# Substitutions in a nanobody against a putative plasmid stability protein

The target is a putative plasmid stability protein from Cyanophyceae.

Target sequence: MSYSVFLAPAAERQLKKLPNKVKAQIVPILKTLTDDPHPSGSAKLKGAEDLWKIRKGAYRVIYQIQDKKLTILVVNIAHRRDVYKDKS

Starting nanobody, numbered sequentially along the chain: EVQLVESGGGLVQPGGSLRLSCAASGFTLNIYSIAWFRQAPGKEREGVSGINTVDGSTYYADSVKGRFTISSDNAKNTVYLQMNSLRPEDTAVYYCARSRSIFIPSLRLSEYGYWGKGTLVTVSS

In silico complex, binder last:
């Protein structure tokens, strides 16, 4: 069973700005979501929209699973430190 | 915004060759599938060839296998279709399209949501 993976506008911009070496680490994670929406190392975020996170090194990917539509919306790709700064 | 601009169409004799180009902008080329579709008069638009620009995987309709070659130049944000051994039945408007989602291995029309205006290829003696 395969999921269609979409990037929200913010995630698109964030991915485009990543250094090529980091992008090479993040892109395989996004590809894994097409086959497995809950890969090893994923964790649920609390919330009404069924949000999940995956960490890779200093970065994390936030995504939403829409099981009825077999779709995943990647909402954020950010450096872990930047996320902590914006938490307030 | 997503833009796709095709070029390279024209008139060519049977057995001839053409190279189509699709210049892409407004998105990260190397995670989406780009495909060529074609529509001949009186026929439905059909998939011709596609490429996943991440891993270089390529897909071809049976009718063009061995004759057409799709490739990408990610530095130029451009996808190419080399068409060899052209036949009159290859006559059509050729469209470049980008997938709606990332990593699709498909030539299904419904999976593509961003389209160029097309370039005409006519194969006639």
């Amino acid at each position: 069973m395969s999921y269609s993976v979409f990037l929200a506008p913010a995630a698109e911009r964030q991915l485009k700005k990543l250094p090529n070496k980091v992008k090479a680490q993040i892109v395989p994670i996004l590809k894994t979501l097409t086959d497995d929406p809950h890969p090893s190392g994923s964790a649920k975020l609390k919330g009404a929209e069924d949000l999940w996170k995956i960490r890779k090194g200093a970065y994390r990917v936030i995504y939403q699973i829409q099981d009825k539509k077999l779709t995943i919306l990647v909402v954020n790709i950010a450096h872990r430190r930047d996320v902590y700064k914006d938490k307030s | 915004e997503v833009q796709l601009v095709e070029s390279g169409g024209g008139l060519v004799q049977p057995g001839g060759s053409l190279r189509l180009s699709c210049a892409a902008s407004g998105f990260t080329l190397n995670i989406y599938s780009i495909a060529w579709f074609r529509q001949a008069p009186g026929k439905e638009r059909e998939g011709v060839s596609g490429i996943n620009t991440v891993d270089g995987s390529t897909y071809y309709a049976d009718s063009v296998k061995g004759r057409f070659t799709i490739s990408s130049d990610n530095a130029k944000n451009t996808v190419y279709l080399q068409m060899n051994s052209l036949r009159p039945e290859d006559t059509a408007v050729y469209y470049c399209a980008r997938s709606r989602s990332i990593f699709i291995p498909s030539l299904r029309l419904s999976e593509y949501g961003y389209w160029g205006k097309g370039t005409l290829v006519t194969v006639s003696s």

All structures are computer models, and all binding effects are predicted from them rather than measured.

## I to K at position 104

With I to K at position 104, in CDR3, predicted affinity improves over the starting design. I104 has no consistent contact with the target, whereas K104 hydrogen bonds to S4 on a target strand. The binder's R100 also comes to rest against target F6. The long, polar lysine plausibly supplies a bond that isoleucine cannot. This variant becomes the working design.

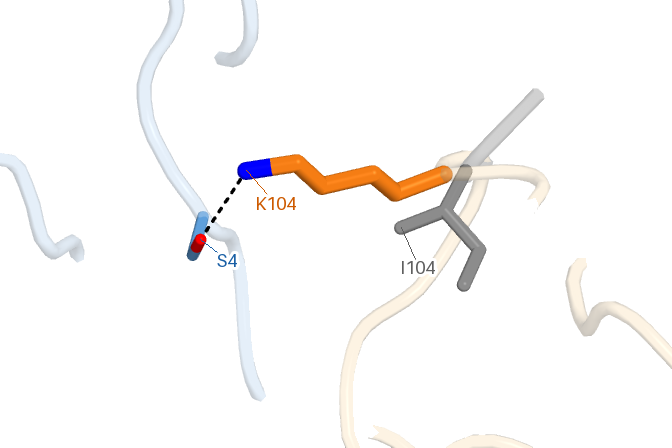
I to K at position 104 near target S4, with the old side chain gray, the new one orange and target residues blue. These views use one predicted model apiece and draw its polar contacts as dashes; the text goes by what most predictions agree on, which may be fewer bonds.

## S to A at position 101

S to A at position 101, in CDR3, appears beneficial to predicted binding. S101 lies against target F6, and A101 touches both F6 and S4. A small methyl group may suit the aromatic neighbor better than a hydroxyl does. The substitution is carried forward.

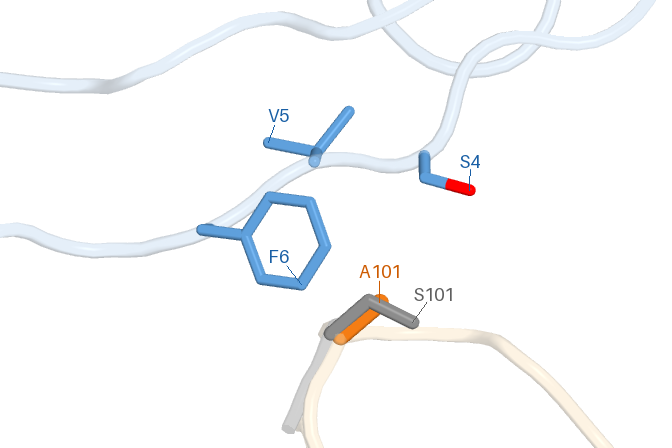
S to A at position 101, with target S4, V5 and F6.

## G to Q at position 26 and A to D at position 101

The computed consequence of G to Q at position 26, in CDR1, with A to D at position 101 is a large loss in binding. In the working design, G26 only grazes target K16, and A101 sits against target S4 and F6. The variant yields no reliable model of the complex. A charge beside F6 may be costly, as may losing glycine's flexibility, but the effects cannot be separated. Neither substitution is kept.

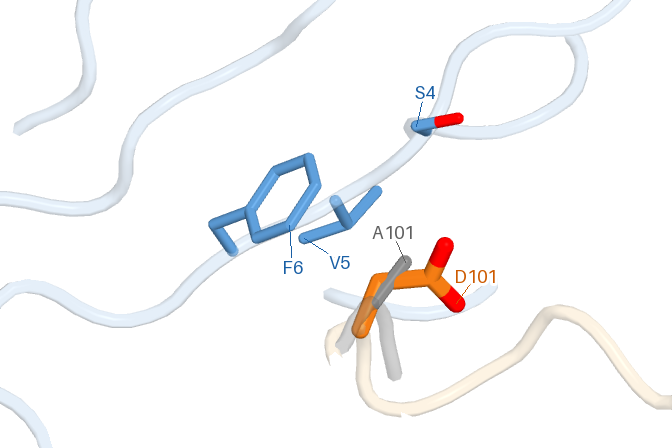
A to D at position 101, with target S4, V5 and F6.

## R to P at position 98

For R to P at position 98, at the base of CDR3, the model indicates severely impaired binding. R98 makes only marginal contact with target E12, and the proline variant cannot be placed reliably on the target. So slight a contact hardly explains the loss. More likely, proline, which restricts the backbone and lacks an amide hydrogen, distorts the loop. R98 stays.

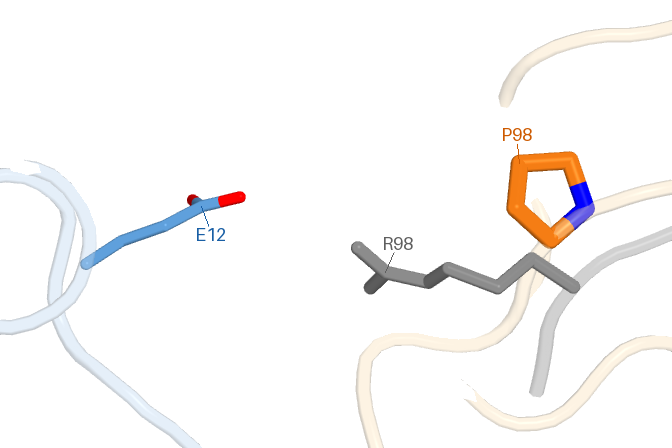
R to P at position 98, with target E12.

## F to W at position 103

After F to W at position 103, in CDR3, the binder is expected to lose affinity relative to the working design. F103 nestles against V27, L30, K31 and T34 on a target helix. W103 keeps only K31, and the binder's I102 loses contact with target L7. The larger ring probably fits this surface poorly and displaces its neighbor. F103 is retained.

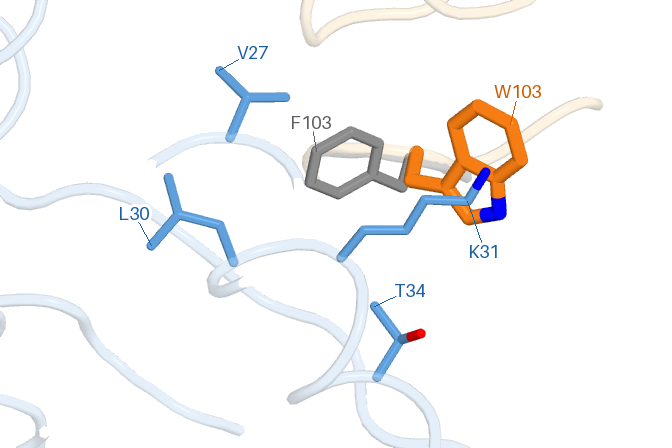
F to W at position 103, with target V27, L30, K31 and T34.

## V to D at position 54

Given V to D at position 54, in CDR2, predicted binding rises. V54 has no persistent target contact in the working design, whereas D54 lies against target K31 and forms a salt bridge with it. Pairing a carboxylate with this lysine is the likely source of the gain. D54 joins the working design.

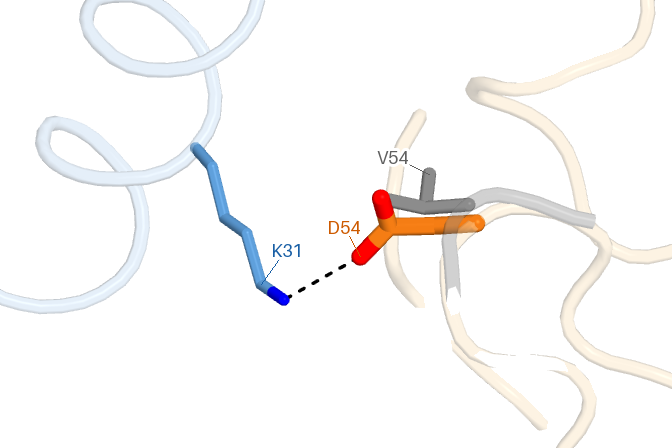
V to D at position 54, with target K31.

## I to R at position 102

With I to R at position 102, in CDR3, predicted affinity falls far below that of the working design. I102 forms a backbone-to-backbone hydrogen bond with target V5, and its side chain fits among target V5, L7 and L30. No dependable bound arrangement emerges for R102. This nonpolar patch between strand and helix probably cannot accommodate a long, charged side chain. The variant is discarded.

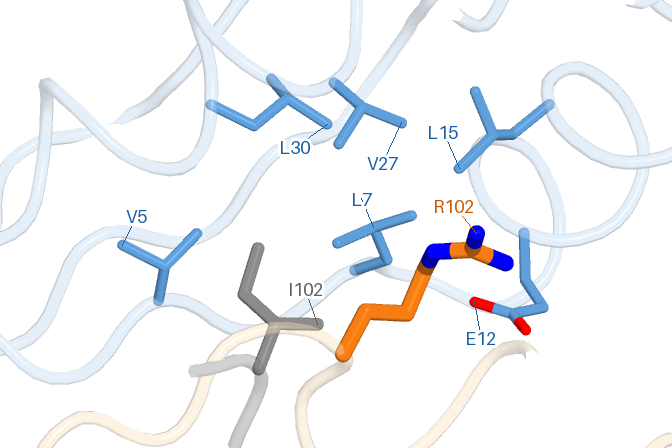
I to R at position 102, with target V5, L7, E12, L15, V27 and L30.

## Y to H at position 32 and F to E at position 103

Y to H at position 32, in CDR1, combined with F to E at position 103 appears highly detrimental to predicted binding. Y32 rests against target E12 and hydrogen bonds to it, while F103 contacts target L30, K31 and T34. The variant gives no trustworthy complex. The shorter histidine may not reach E12, and glutamate puts a charge where a nonpolar ring sat, though neither can be blamed individually. Both are dropped.

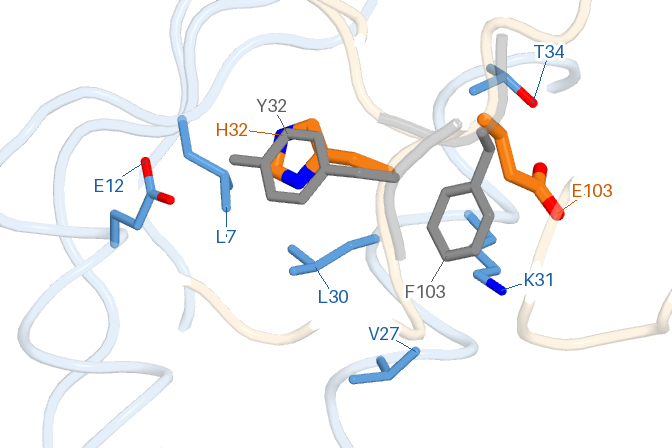
F to E at position 103 and Y to H at position 32, with target L7, E12, V27, L30, K31 and T34.

## N to I at position 52 and D to V at position 55

The computed consequence of N to I at position 52 with D to V at position 55, both in CDR2, is a gain in binding. Neither N52 nor I52 engages the target consistently. D55 has no stable contact in the working design, but V55 settles against target K31. Meanwhile, the binder's D54 no longer lies against K31, and its F103 loses target T34. These mixed changes do not clearly explain the gain, and neither substitution can be credited alone. Both enter the working design.

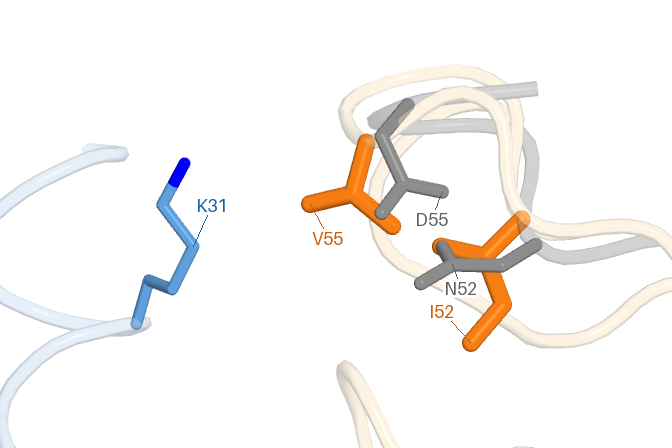
D to V at position 55 and N to I at position 52, with target K31.

## R to S at position 100

For R to S at position 100, in CDR3, the model indicates essentially unaltered binding. Both R100 and S100 touch target F6, which suggests that this contact needs neither a long side chain nor a positive charge. The working design keeps R100.

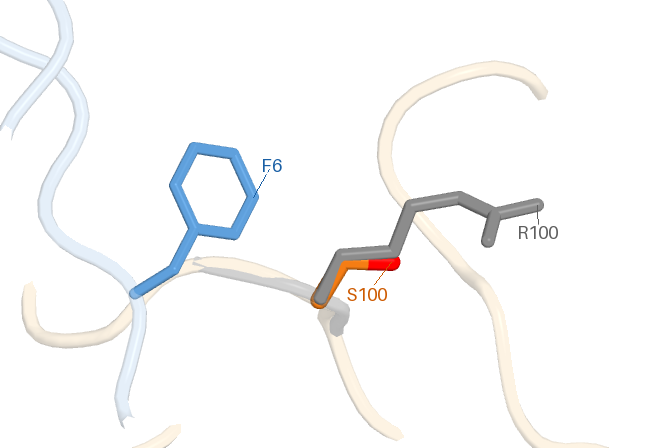
R to S at position 100, with target F6.

## I to T at position 102 and K to T at position 104

After I to T at position 102 and K to T at position 104, the binder is expected to lose much of its affinity. T102 preserves the backbone pairing with target V5 and adds a hydrogen bond to that residue's backbone, but it gives up isoleucine's nonpolar contacts with V5, L7 and L30. T104 loses lysine's hydrogen bond to target S4, although the binder's A101 gains contact there. Either loss could matter, and the new contacts apparently do not compensate. Neither substitution is adopted.

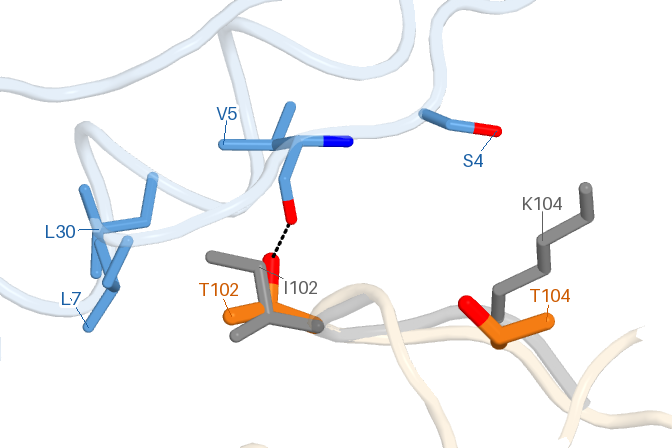
I to T at position 102 and K to T at position 104, with target S4, V5, L7 and L30.

## V to E at position 55

Given V to E at position 55, predicted binding stays about level. Like V55, E55 lies against target K31, and it adds a salt bridge. The cost of removing water from the charged groups may offset the new attraction. V55 remains in the working design.

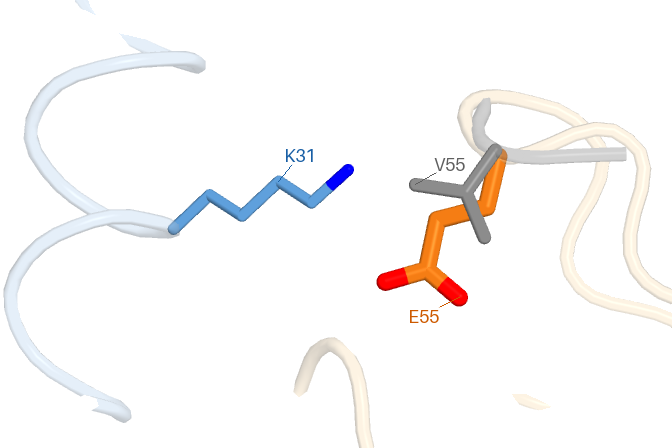
V to E at position 55, with target K31.

## F to S at position 103

With F to S at position 103, predicted affinity diminishes sharply. F103 contacts target V27 and K31 in the working design, while S103 reaches only K31. The binder's V55 also loses K31 and its I102 loses target L7, though A101 gains target S4. Serine seems too small and polar to fill the site. Since tryptophan also loosens I102 from L7, a well-fitted ring here may support the neighboring contacts. F103 stays.

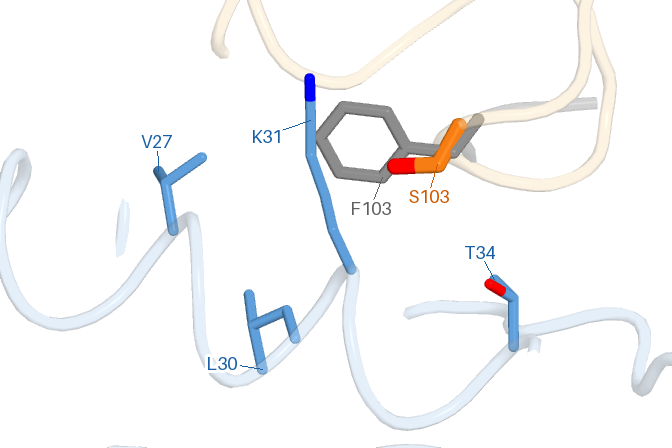
F to S at position 103, with target V27, L30, K31 and T34.

## I to V at position 31

I to V at position 31, in CDR1, appears largely inconsequential for predicted binding. Both side chains rest against target V27, so the slightly smaller branched residue seems sufficient for this nonpolar contact. The working design retains I31.

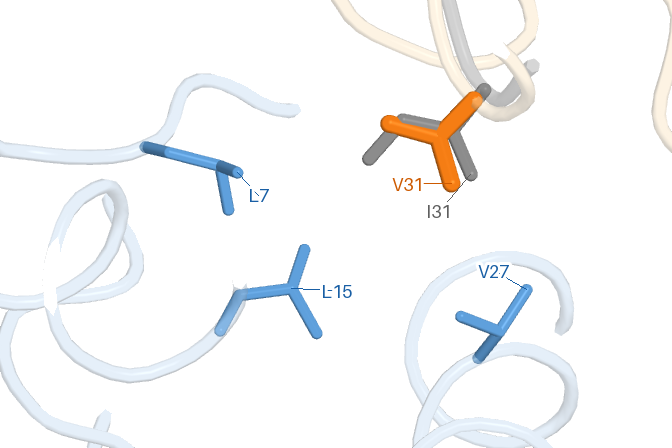
I to V at position 31, with target L7, L15 and V27.

## R to K at position 98

Computationally, R to K at position 98 makes little difference to complex formation. R98 now forms a salt bridge with target E12, whereas K98 has no lasting target contact. The bridge therefore seems dispensable, at least while the positive charge remains, which is consistent with proline acting through the backbone. R98 is kept.

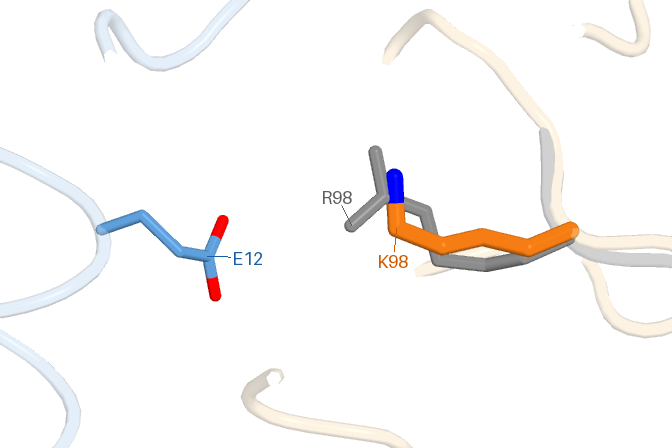
R to K at position 98, with target E12.

## R to K at position 100

For R to K at position 100, the model indicates about the same binding as the working design. K100 lies against target F6, as arginine and serine do, again suggesting a tolerant position. The substitution is not carried forward.

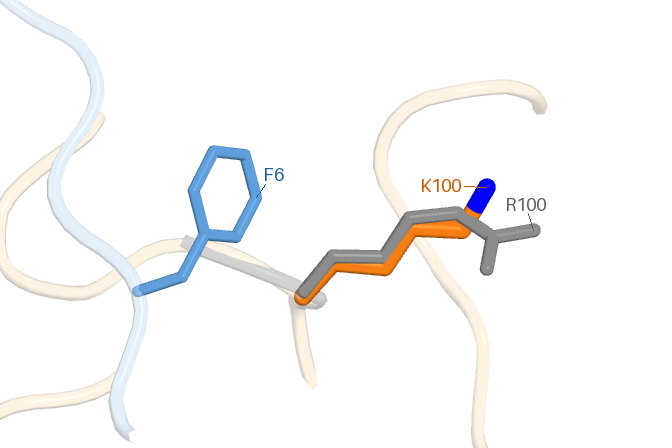
R to K at position 100, with target F6.

## The final design

The best design overall carries N to I at position 52, V to D at position 54, D to V at position 55, S to A at position 101 and I to K at position 104. Its predicted binding is far better than that of the starting design, and its interface is modelled with confidence.

Final sequence: EVQLVESGGGLVQPGGSLRLSCAASGFTLNIYSIAWFRQAPGKEREGVSGIITDVGSTYYADSVKGRFTISSDNAKNTVYLQMNSLRPEDTAVYYCARSRAIFKPSLRLSEYGYWGKGTLVTVSS

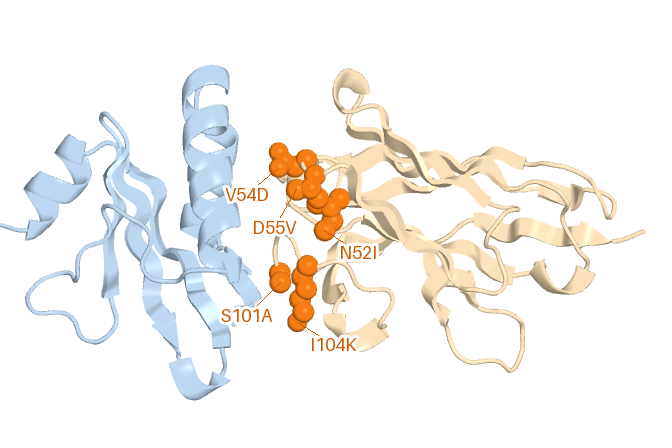
The whole final complex, with the target pale blue, the binder pale orange and side chains that differ from the start as orange spheres.

## What the predictions favor

CDR3 carries the core of the modelled interface. The predictions favor isoleucine at position 102, pairing with the backbone of target V5 and filling the nonpolar patch of V5, L7 and L30. At position 103 they favor phenylalanine, against target V27 and K31, over both a larger ring and a small polar residue. Along the target strand, they prefer a small alanine at 101 beside F6 and a lysine at 104 that reaches S4.

In CDR1, the binder's T28 and Y32 hydrogen bond to target E12, T28 also touches L15, and either isoleucine or valine at 31 covers V27. In CDR2, the favored combination is I52, D54 and V55, with glutamate serving about equally at 55. Salt bridges are an uneven guide: the one from D54 to target K31 accompanies a predicted gain but is not evident in the final model, while adding one at 55 or removing one at 98 changes little. Position 100 accepts arginine, lysine or serine.

The predictions argue against proline at 98, arginine at 102, and tryptophan or serine at 103. Aspartate at 101, threonine at 102 and glutamate at 103 are also suspect, although each appears only alongside another substitution.